The target is a phosphoesterase, or possibly one domain of it: MLIGIISDTHDRLEAIAKAVSKLNELKVEMVIHCGDFISPFVVRELGKLNCKLIGVFGNNDGDKYTLTQKFSSVGFQLHDGPHTIEIDGLRVLILHGYRSPEMTVNIAYKLAETGKYDIVAYGHTHKYDKQKIGDTLVLNPGEVCGYLTHMSTMMILDTKRMEVKKITL

The starting design is a 71-residue minibinder: MLPGESEVEWFDRLSRLNYRVAKPLVADLTDADLRRYERNFPLFFAEVVRQGGTQDVAALEALIEEIWRAN

Backbone model:
Amino acid sequence: MLIGIISDTHDRLEAIAKAVSKLNELKVEMVIHCGDFISPFVVRELGKLNCKLIGVFGNNDGDKYTLTQKFSSVGFQLHDGPHTIEIDGLRVLILHGYRSPEMTVNIAYKLAETGKYDIVAYGHTHKYDKQKIGDTLVLNPGEVCGYLTHMSTMMILDTKRMEVKKITL
Amino acid sequence: MLPGESEVEWFDRLSRLNYRVAKPLVADLTDADLRRYERNFPLFFAEVVRQGGTQDVAALEALIEEIWRAN
Repeated sequence: MLIGIISDTHDRLEAIAKAVSKLNELKVEMVIHCGDFISPFVVRELGKLNCKLIGVFGNNDGDKYTLTQKFSSVGFQLHDGPHTIEIDGLRVLILHGYRSPEMTVNIAYKLAETGKYDIVAYGHTHKYDKQKIGDTLVLNPGEVCGYLTHMSTMMILDTKRMEVKKITL
Repeated sequence: MLPGESEVEWFDRLSRLNYRVAKPLVADLTDADLRRYERNFPLFFAEVVRQGGTQDVAALEALIEEIWRAN
């Protein structure tokens, strides 16, 4: 199963459009969004996905009611993080993060150390990260917006191979 | 940036302020308003950086409004 993983879109509609176009071209079967959309306006571009999206709220996603309504109107789901799902028999934890980048990485890595998940997907740091801790794959797709790192990135996960490709937009 | 604030936390704070001020200005969700919203945030962020980083909330809100009036 091919899964798109994106995060930290921060209302950069042009970058979101590029991400959606690439995800559709690659025929991904689901998209995970690790938070910081920010506004309901992103639905205009994210709604062009040919597949479903599941996301968690980030630190900046304060308009939760409107975000939920807009995403529901296109068949997408938003949850308070941390949120667990099962995809292709895999236990996936989705979270955004907290406070400093260092605290966020520590939280993600400690959750992976529990052995309760096959995948821990997180955001917030804007920094691309791929680690294996025990049997758990820890993933941060970086930022779609590119504002902080000057690189717009996302991940494609192949669940059958447990392989991750970095896409630079 | 505030003392002890990471670059990420600073960026998040600016992003929240920008949305809060801009939300009523994008009330009708027209294509033109959405393009202004997208275009105006990097102008706001660049100006905050040019001024040497962190400003008080009222000054930041006034800057967002000024950028909207000019663009």

The site is built mostly from target loops, which carry histidines (His10, His124, His126), aspartates (Asp11, Asp36, Asp63), Asn60, Tyr147 and Leu148. Target helices add Leu13, Glu14, Phe41, Arg44 and Pro101. The binder meets this surface with two helices and nearby loop residues. Both chains have a Phe41, so watch which is meant. All structures and binding changes here are computed, and none has been confirmed by measurement.

## Mutant 1: F11M and F41D

The binder's Phe11, in helix 1, rests against the target's His10, His126, Tyr147 and Leu148. Its Phe41, in helix 2, also touches Tyr147. With both mutations, the binder is predicted to bind far worse than the starting design. No reliable binding arrangement emerges. Trading two rings for a flexible chain and a charge probably weakens the packing around Tyr147, though the blame cannot be divided.

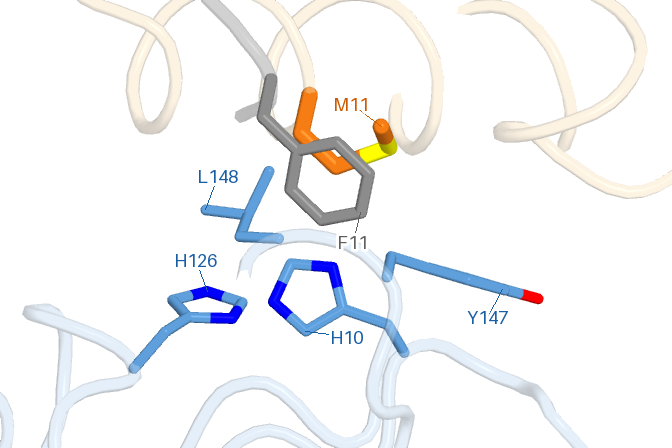
F11M beside target His10, His126, Tyr147 and Leu148, with the old side chain gray, the new one orange and target residues blue. Dashes in these pictures mark polar contacts in a single prediction; only those that persist from model to model count as bonds in the text.

## Mutant 2: Y37W

Tyr37, in binder helix 2, hydrogen-bonds to the target's Asp11 and lies against both that residue and the target's Phe41. According to the prediction, Y37W binds worse than the starting design. Tryptophan keeps those contacts and reaches target Ser39, and the binder's Glu9 and Asp12 gain contacts too. However, binder Tyr19 loses touch with target Phe41, so the larger ring may disturb the packing there.

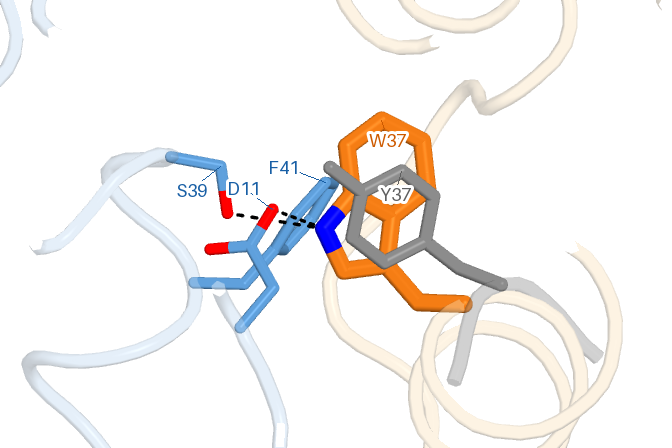
Y37W with target Asp11, Ser39 and Phe41.

## Mutant 3: F11Q

This time the binder's Phe11, the ring among target His10, His126, Tyr147 and Leu148, changes alone. The mutant falls far short of the starting design in predicted binding. Its position on the target becomes uncertain. A polar glutamine is probably a poor substitute for a broad, flat ring in this largely aromatic patch.

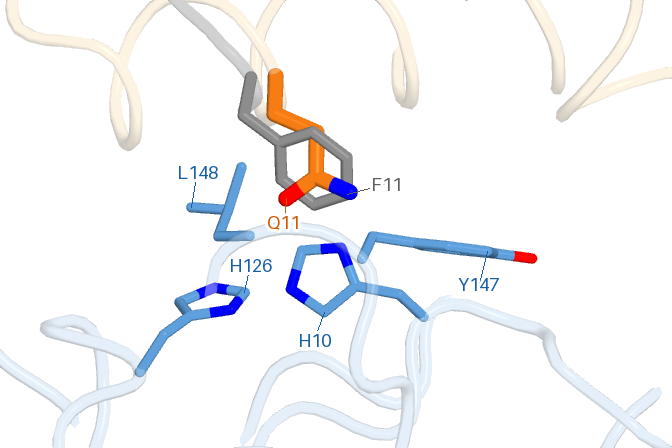
F11Q with target His10, His126, Tyr147 and Leu148.

## Mutant 4: V26P

Val26 sits in the loop between the binder's two contacting helices and touches the target's Phe41. Predicted affinity for V26P is lower than for the starting design. There is no dependable pose to inspect, but proline's restricted backbone may bend this part of the loop unfavorably.

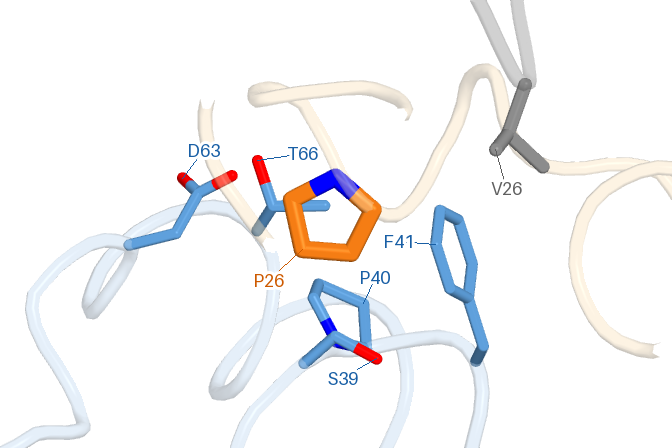
V26P laid onto the earlier design's pose, with target Ser39, Pro40, Phe41, Asp63 and Thr66.

## Mutant 5: L29Y and E38Y

The binder's loop residue Leu29 leans on target Phe41. Glu38, in helix 2, lies along target Arg12, Leu13 and Glu14, hydrogen-bonding to the backbone of the latter two despite Glu14's matching charge. Against the starting design, this pair likely loses on predicted binding.

Tyr29 touches target Pro40, Phe41, Thr66 and Lys70. Tyr38 contacts target Asp11, Leu13 and Phe41, and bonds to the backbone of Phe41 and Val42. These new contacts may not repay the loss of glutamate's bonds, but either mutation could be responsible.

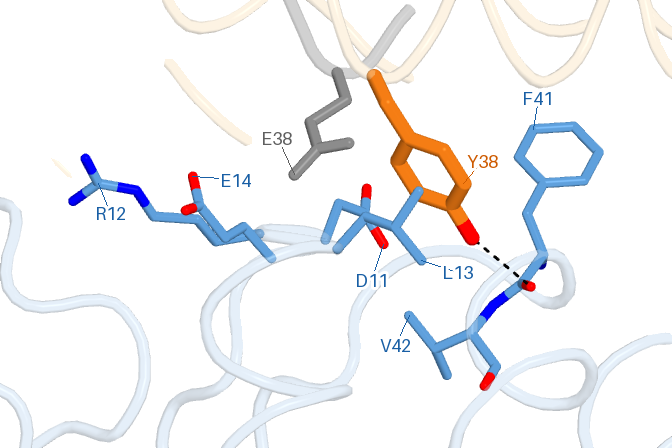
E38Y with target Asp11, Arg12, Leu13, Glu14, Phe41 and Val42.

## Mutant 6: D31V

Asp31, in binder helix 2, forms a salt bridge with the target's Arg44. Put simply, D31V is expected to make the binder stick less tightly than the starting design. The model cannot place the mutant with confidence. Valine offers arginine no negative charge, so losing the salt bridge is a plausible cause.

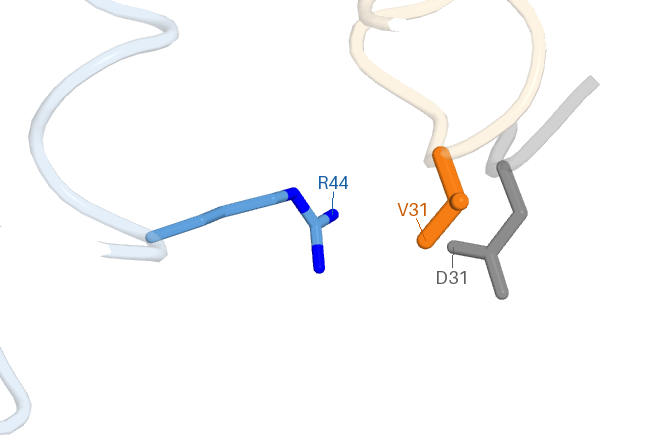
D31V with target Arg44.

## Mutant 7: F41A

The binder's Phe41 rests on the target's Tyr147. If it alone is cut back to alanine, the model expects worse binding than for the starting design.

Ala41 makes no lasting contact. Binder Phe45 picks up Tyr147, and Asp12 and Asp33 gain contacts, but Glu38 loses its bonds to the target backbone and Tyr19 leaves target Phe41. The original ring may therefore help position the rest of the interface.

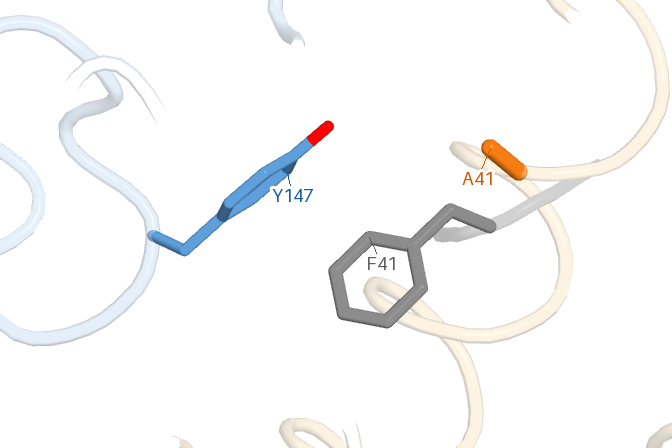
F41A with target Tyr147.

## Mutant 8: E38P

Binder Glu38, which bonds to the backbone of target Leu13 and Glu14, now changes by itself. The prediction has E38P binding far worse than the starting design, with no trustworthy pose. Proline cannot make glutamate's side-chain hydrogen bonds and tends to disrupt helices, and both effects could contribute.

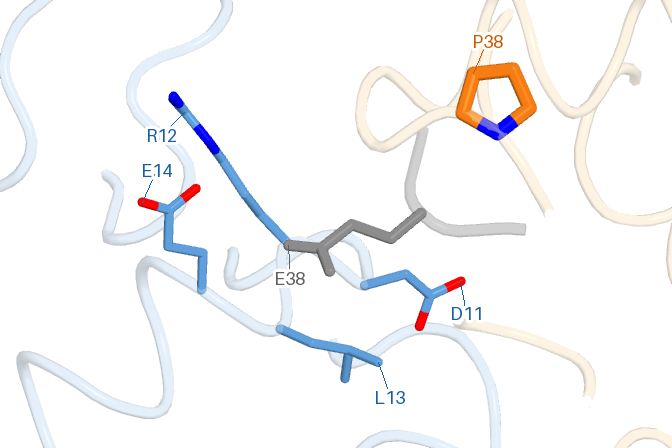
E38P laid onto the earlier design's pose, with target Asp11, Arg12, Leu13 and Glu14.

## Mutant 9: S6N and Y37E

The binder's Ser6, in the loop before helix 1, touches target Pro101, while Tyr37 contacts target Asp11 and Phe41. The double mutant underperforms the starting design by a large predicted margin. Its placement is unresolved. Glutamate removes a ring and would put a negative charge near Asp11, which makes Y37E a reasonable suspect, but S6N cannot be excluded.

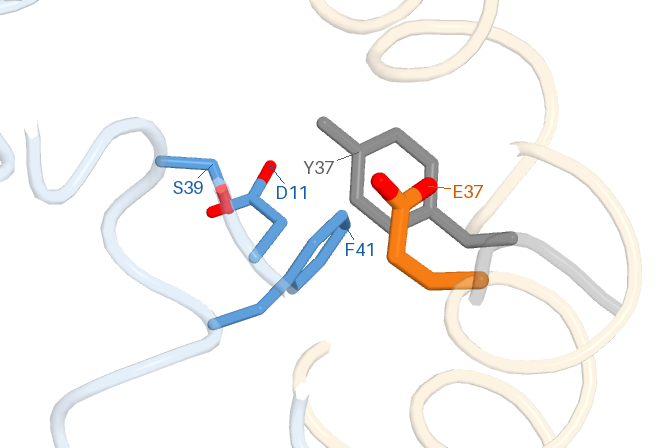
Y37E with target Asp11, Ser39 and Phe41.

## Mutant 10: E9R and E38N

Glu9, in binder helix 1, lies against target Arg99, and Glu38 runs along target Arg12 to Glu14. With both replaced, computed affinity is lower than the starting design's. Again the pose is uncertain. Arg9 may repel Arg99, and the shorter Asn38 may miss the target backbone, but this mutant cannot separate the two.

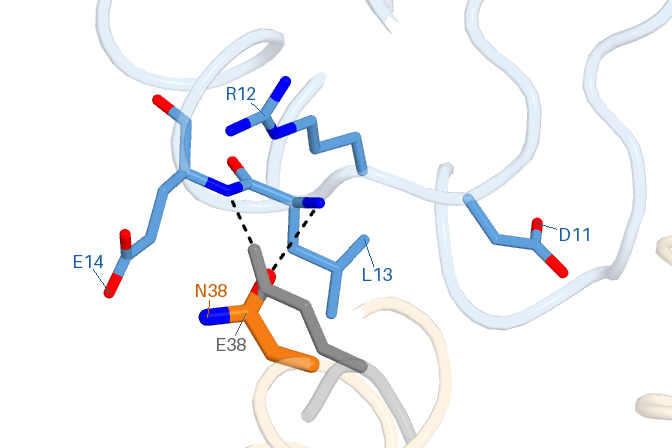
E38N with target Asp11, Arg12, Leu13 and Glu14.

## Mutant 11: L29P

Binder Leu29, the loop residue against target Phe41, changes alone. Against the starting design, L29P likely wins on predicted binding. Proline keeps the Phe41 contact, and binder Ser15 gains a hydrogen bond to target His10. Stiffening the loop here may favor its bound shape, an effect that would depend on position, given V26P. L29P is carried forward as the best design so far.

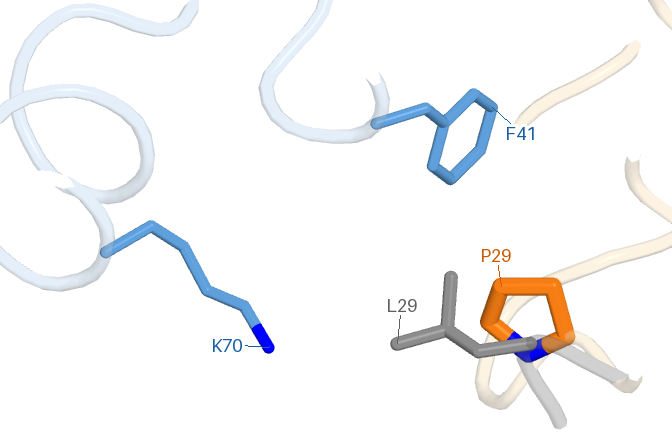
L29P with target Phe41 and Lys70.

## Mutant 12: Y37W

Binder Tyr37, still touching target Asp11 and Phe41, becomes tryptophan with Pro29 now in place. The mutation is expected to make the binder stick less tightly than the best design so far. Trp37 retains both contacts and the hydrogen bond, but binder Tyr19 again leaves target Phe41. The repeat supports the idea that extra bulk here costs packing elsewhere.

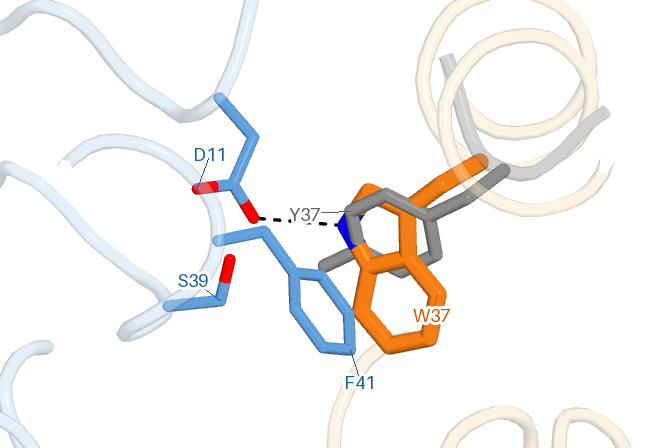
Y37W in the Pro29 design, with target Asp11, Ser39 and Phe41.

## Mutant 13: P42R

Pro42 sits within binder helix 2 and touches target Tyr147. If it becomes arginine, the binder is predicted to bind better than the best design so far. Arg42 keeps that contact, and binder Phe45 joins it on Tyr147. Removing proline may relax the helix, while arginine's long side chain can lie along an aromatic ring. P42R is kept alongside L29P.

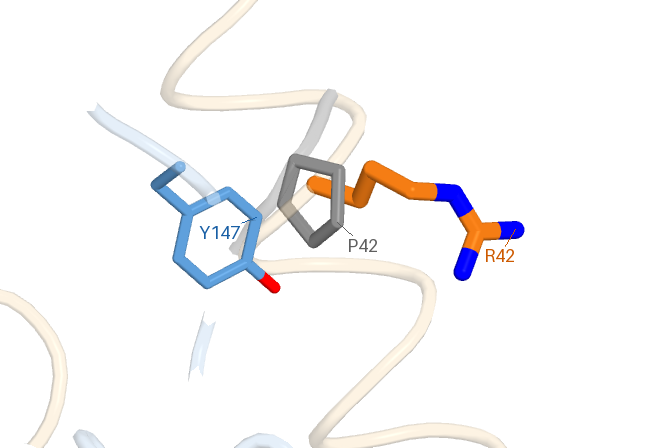
P42R with target Tyr147.

## Mutant 14: V8P

Val8, near the start of binder helix 1, now touches target Pro101, His124, Thr125 and His126. According to the prediction, V8P binds about as well as the best design so far. Pro8 loses His126 but keeps the others. Proline is often tolerated in a helix's first turn, which may explain the tie. The design keeps Val8 at this step.

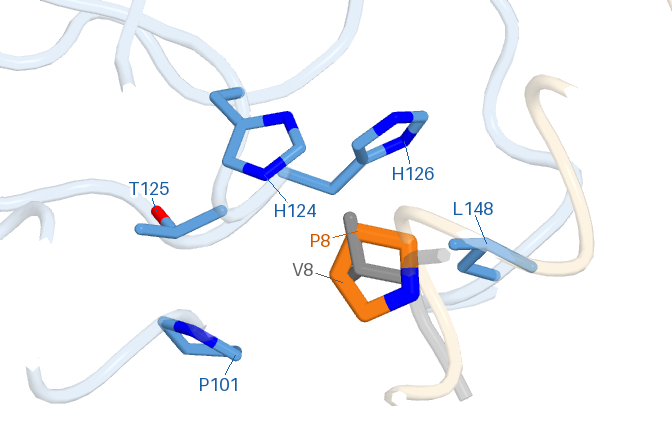
V8P with target Pro101, His124, Thr125, His126 and Leu148.

## Mutant 15: F11I and F41L

The binder's Phe11 contacts target His10, His126, Tyr147 and Leu148, and its Phe41 shares Tyr147. With both rings swapped for branched hydrophobic chains, the mutant falls far behind the best design so far in predicted binding.

Ile11 only grazes His10, Tyr147 and Leu148, and Leu41 touches target Asp11 instead of Tyr147. Binder Glu9 also loses target Arg99, and Leu34 loses target Leu13. For this pair, hydrophobicity without the rings' shape seems insufficient.

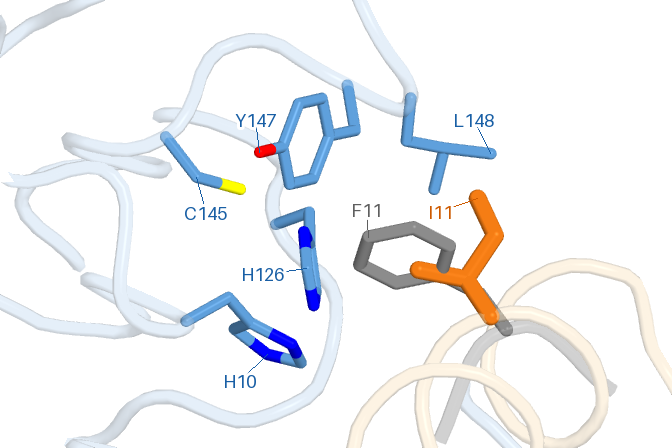
F11I with target His10, His126, Cys145, Tyr147 and Leu148.

## Mutant 16: V8P and R16V

Binder Val8 touches target Pro101 and His124 to His126, while Arg16, further along helix 1, hydrogen-bonds to target Asn60. Together, the mutations give higher predicted affinity than the best design so far.

Pro8 again gives up only His126, and Val16 rests on Asn60 without the hydrogen bond. Binder Asp12 gains a bond to target His10, and Tyr19 reaches target Gly62. The smaller valine may let the helix settle closer. Since V8P alone tied, the gain appears to need R16V, though it may depend on the pairing. Both are carried forward.

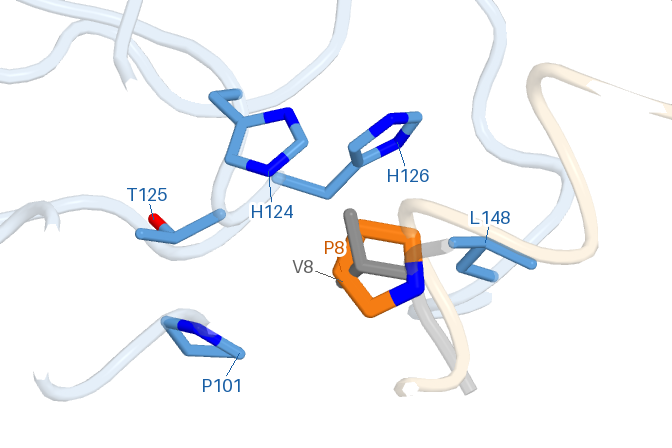
V8P, paired here with R16V, beside target Pro101, His124, Thr125, His126 and Leu148.

## Mutant 17: D12S and F41V

Asp12, in binder helix 1, bonds to target His10 and touches Asn60, but sits near the like-charged Asp8 and Asp36. Binder Phe41 rests on target Tyr147. Against the best design so far, this pair likely loses on predicted binding, and by a wide margin.

Ser12 removes the like charge and bonds to Asp36 in place of His10, while Val41 hardly reaches Tyr147. Binder Phe11, Ala22 and Leu25 gain contacts, but Tyr19 loses target Gly62 and Glu38 loses target Arg12. Losing the ring plausibly hurts, as with F41A, while the effect of D12S alone is unknown.

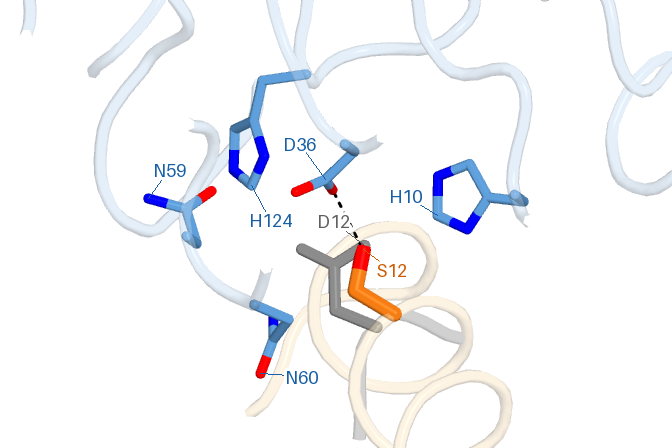
D12S with target His10, Asp36, Asn59, Asn60 and His124.

## What this target wants

The best design overall is mutant 16, carrying V8P, R16V, L29P and P42R. Its modelled interface is confident, and it is predicted to bind far better than the starting design.

The final sequence: MLPGESEPEWFDRLSVLNYRVAKPLVADPTDADLRRYERNFRLFFAEVVRQGGTQDVAALEALIEEIWRAN

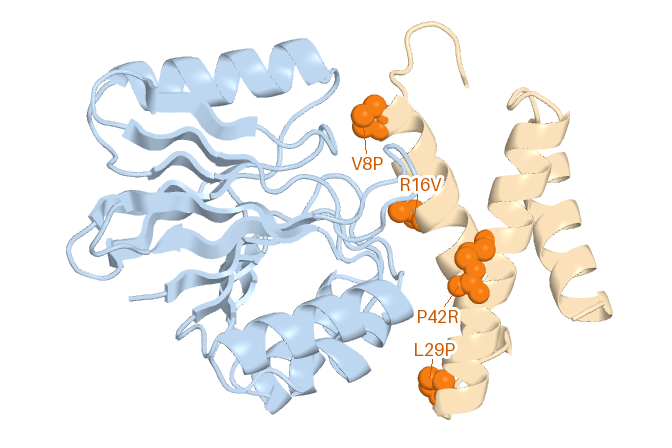
The final complex, with the target pale blue, the binder pale orange and side chains that differ from the start as orange spheres.

The predictions favor aromatic rings at binder positions 11 and 41, around the target's Tyr147, with Arg42 and Phe45 alongside. Near target Phe41, they favor Tyr37, Val26 and Pro29, with Tyr19 keeping its contact there. They also favor acidic side chains with clear partners: Asp31 for target Arg44, and Glu38 for target Arg12 and the backbone of Leu13 and Glu14. Near target Asn60, a compact Val16 does well, at least together with Pro8.

The same predictions argue against removing either phenylalanine, enlarging Tyr37 to tryptophan, or giving up those acidic contacts. Proline depends on its location: it is favored at binder position 29, tolerated at 8, best avoided at 26 and 38, and better replaced by arginine at 42.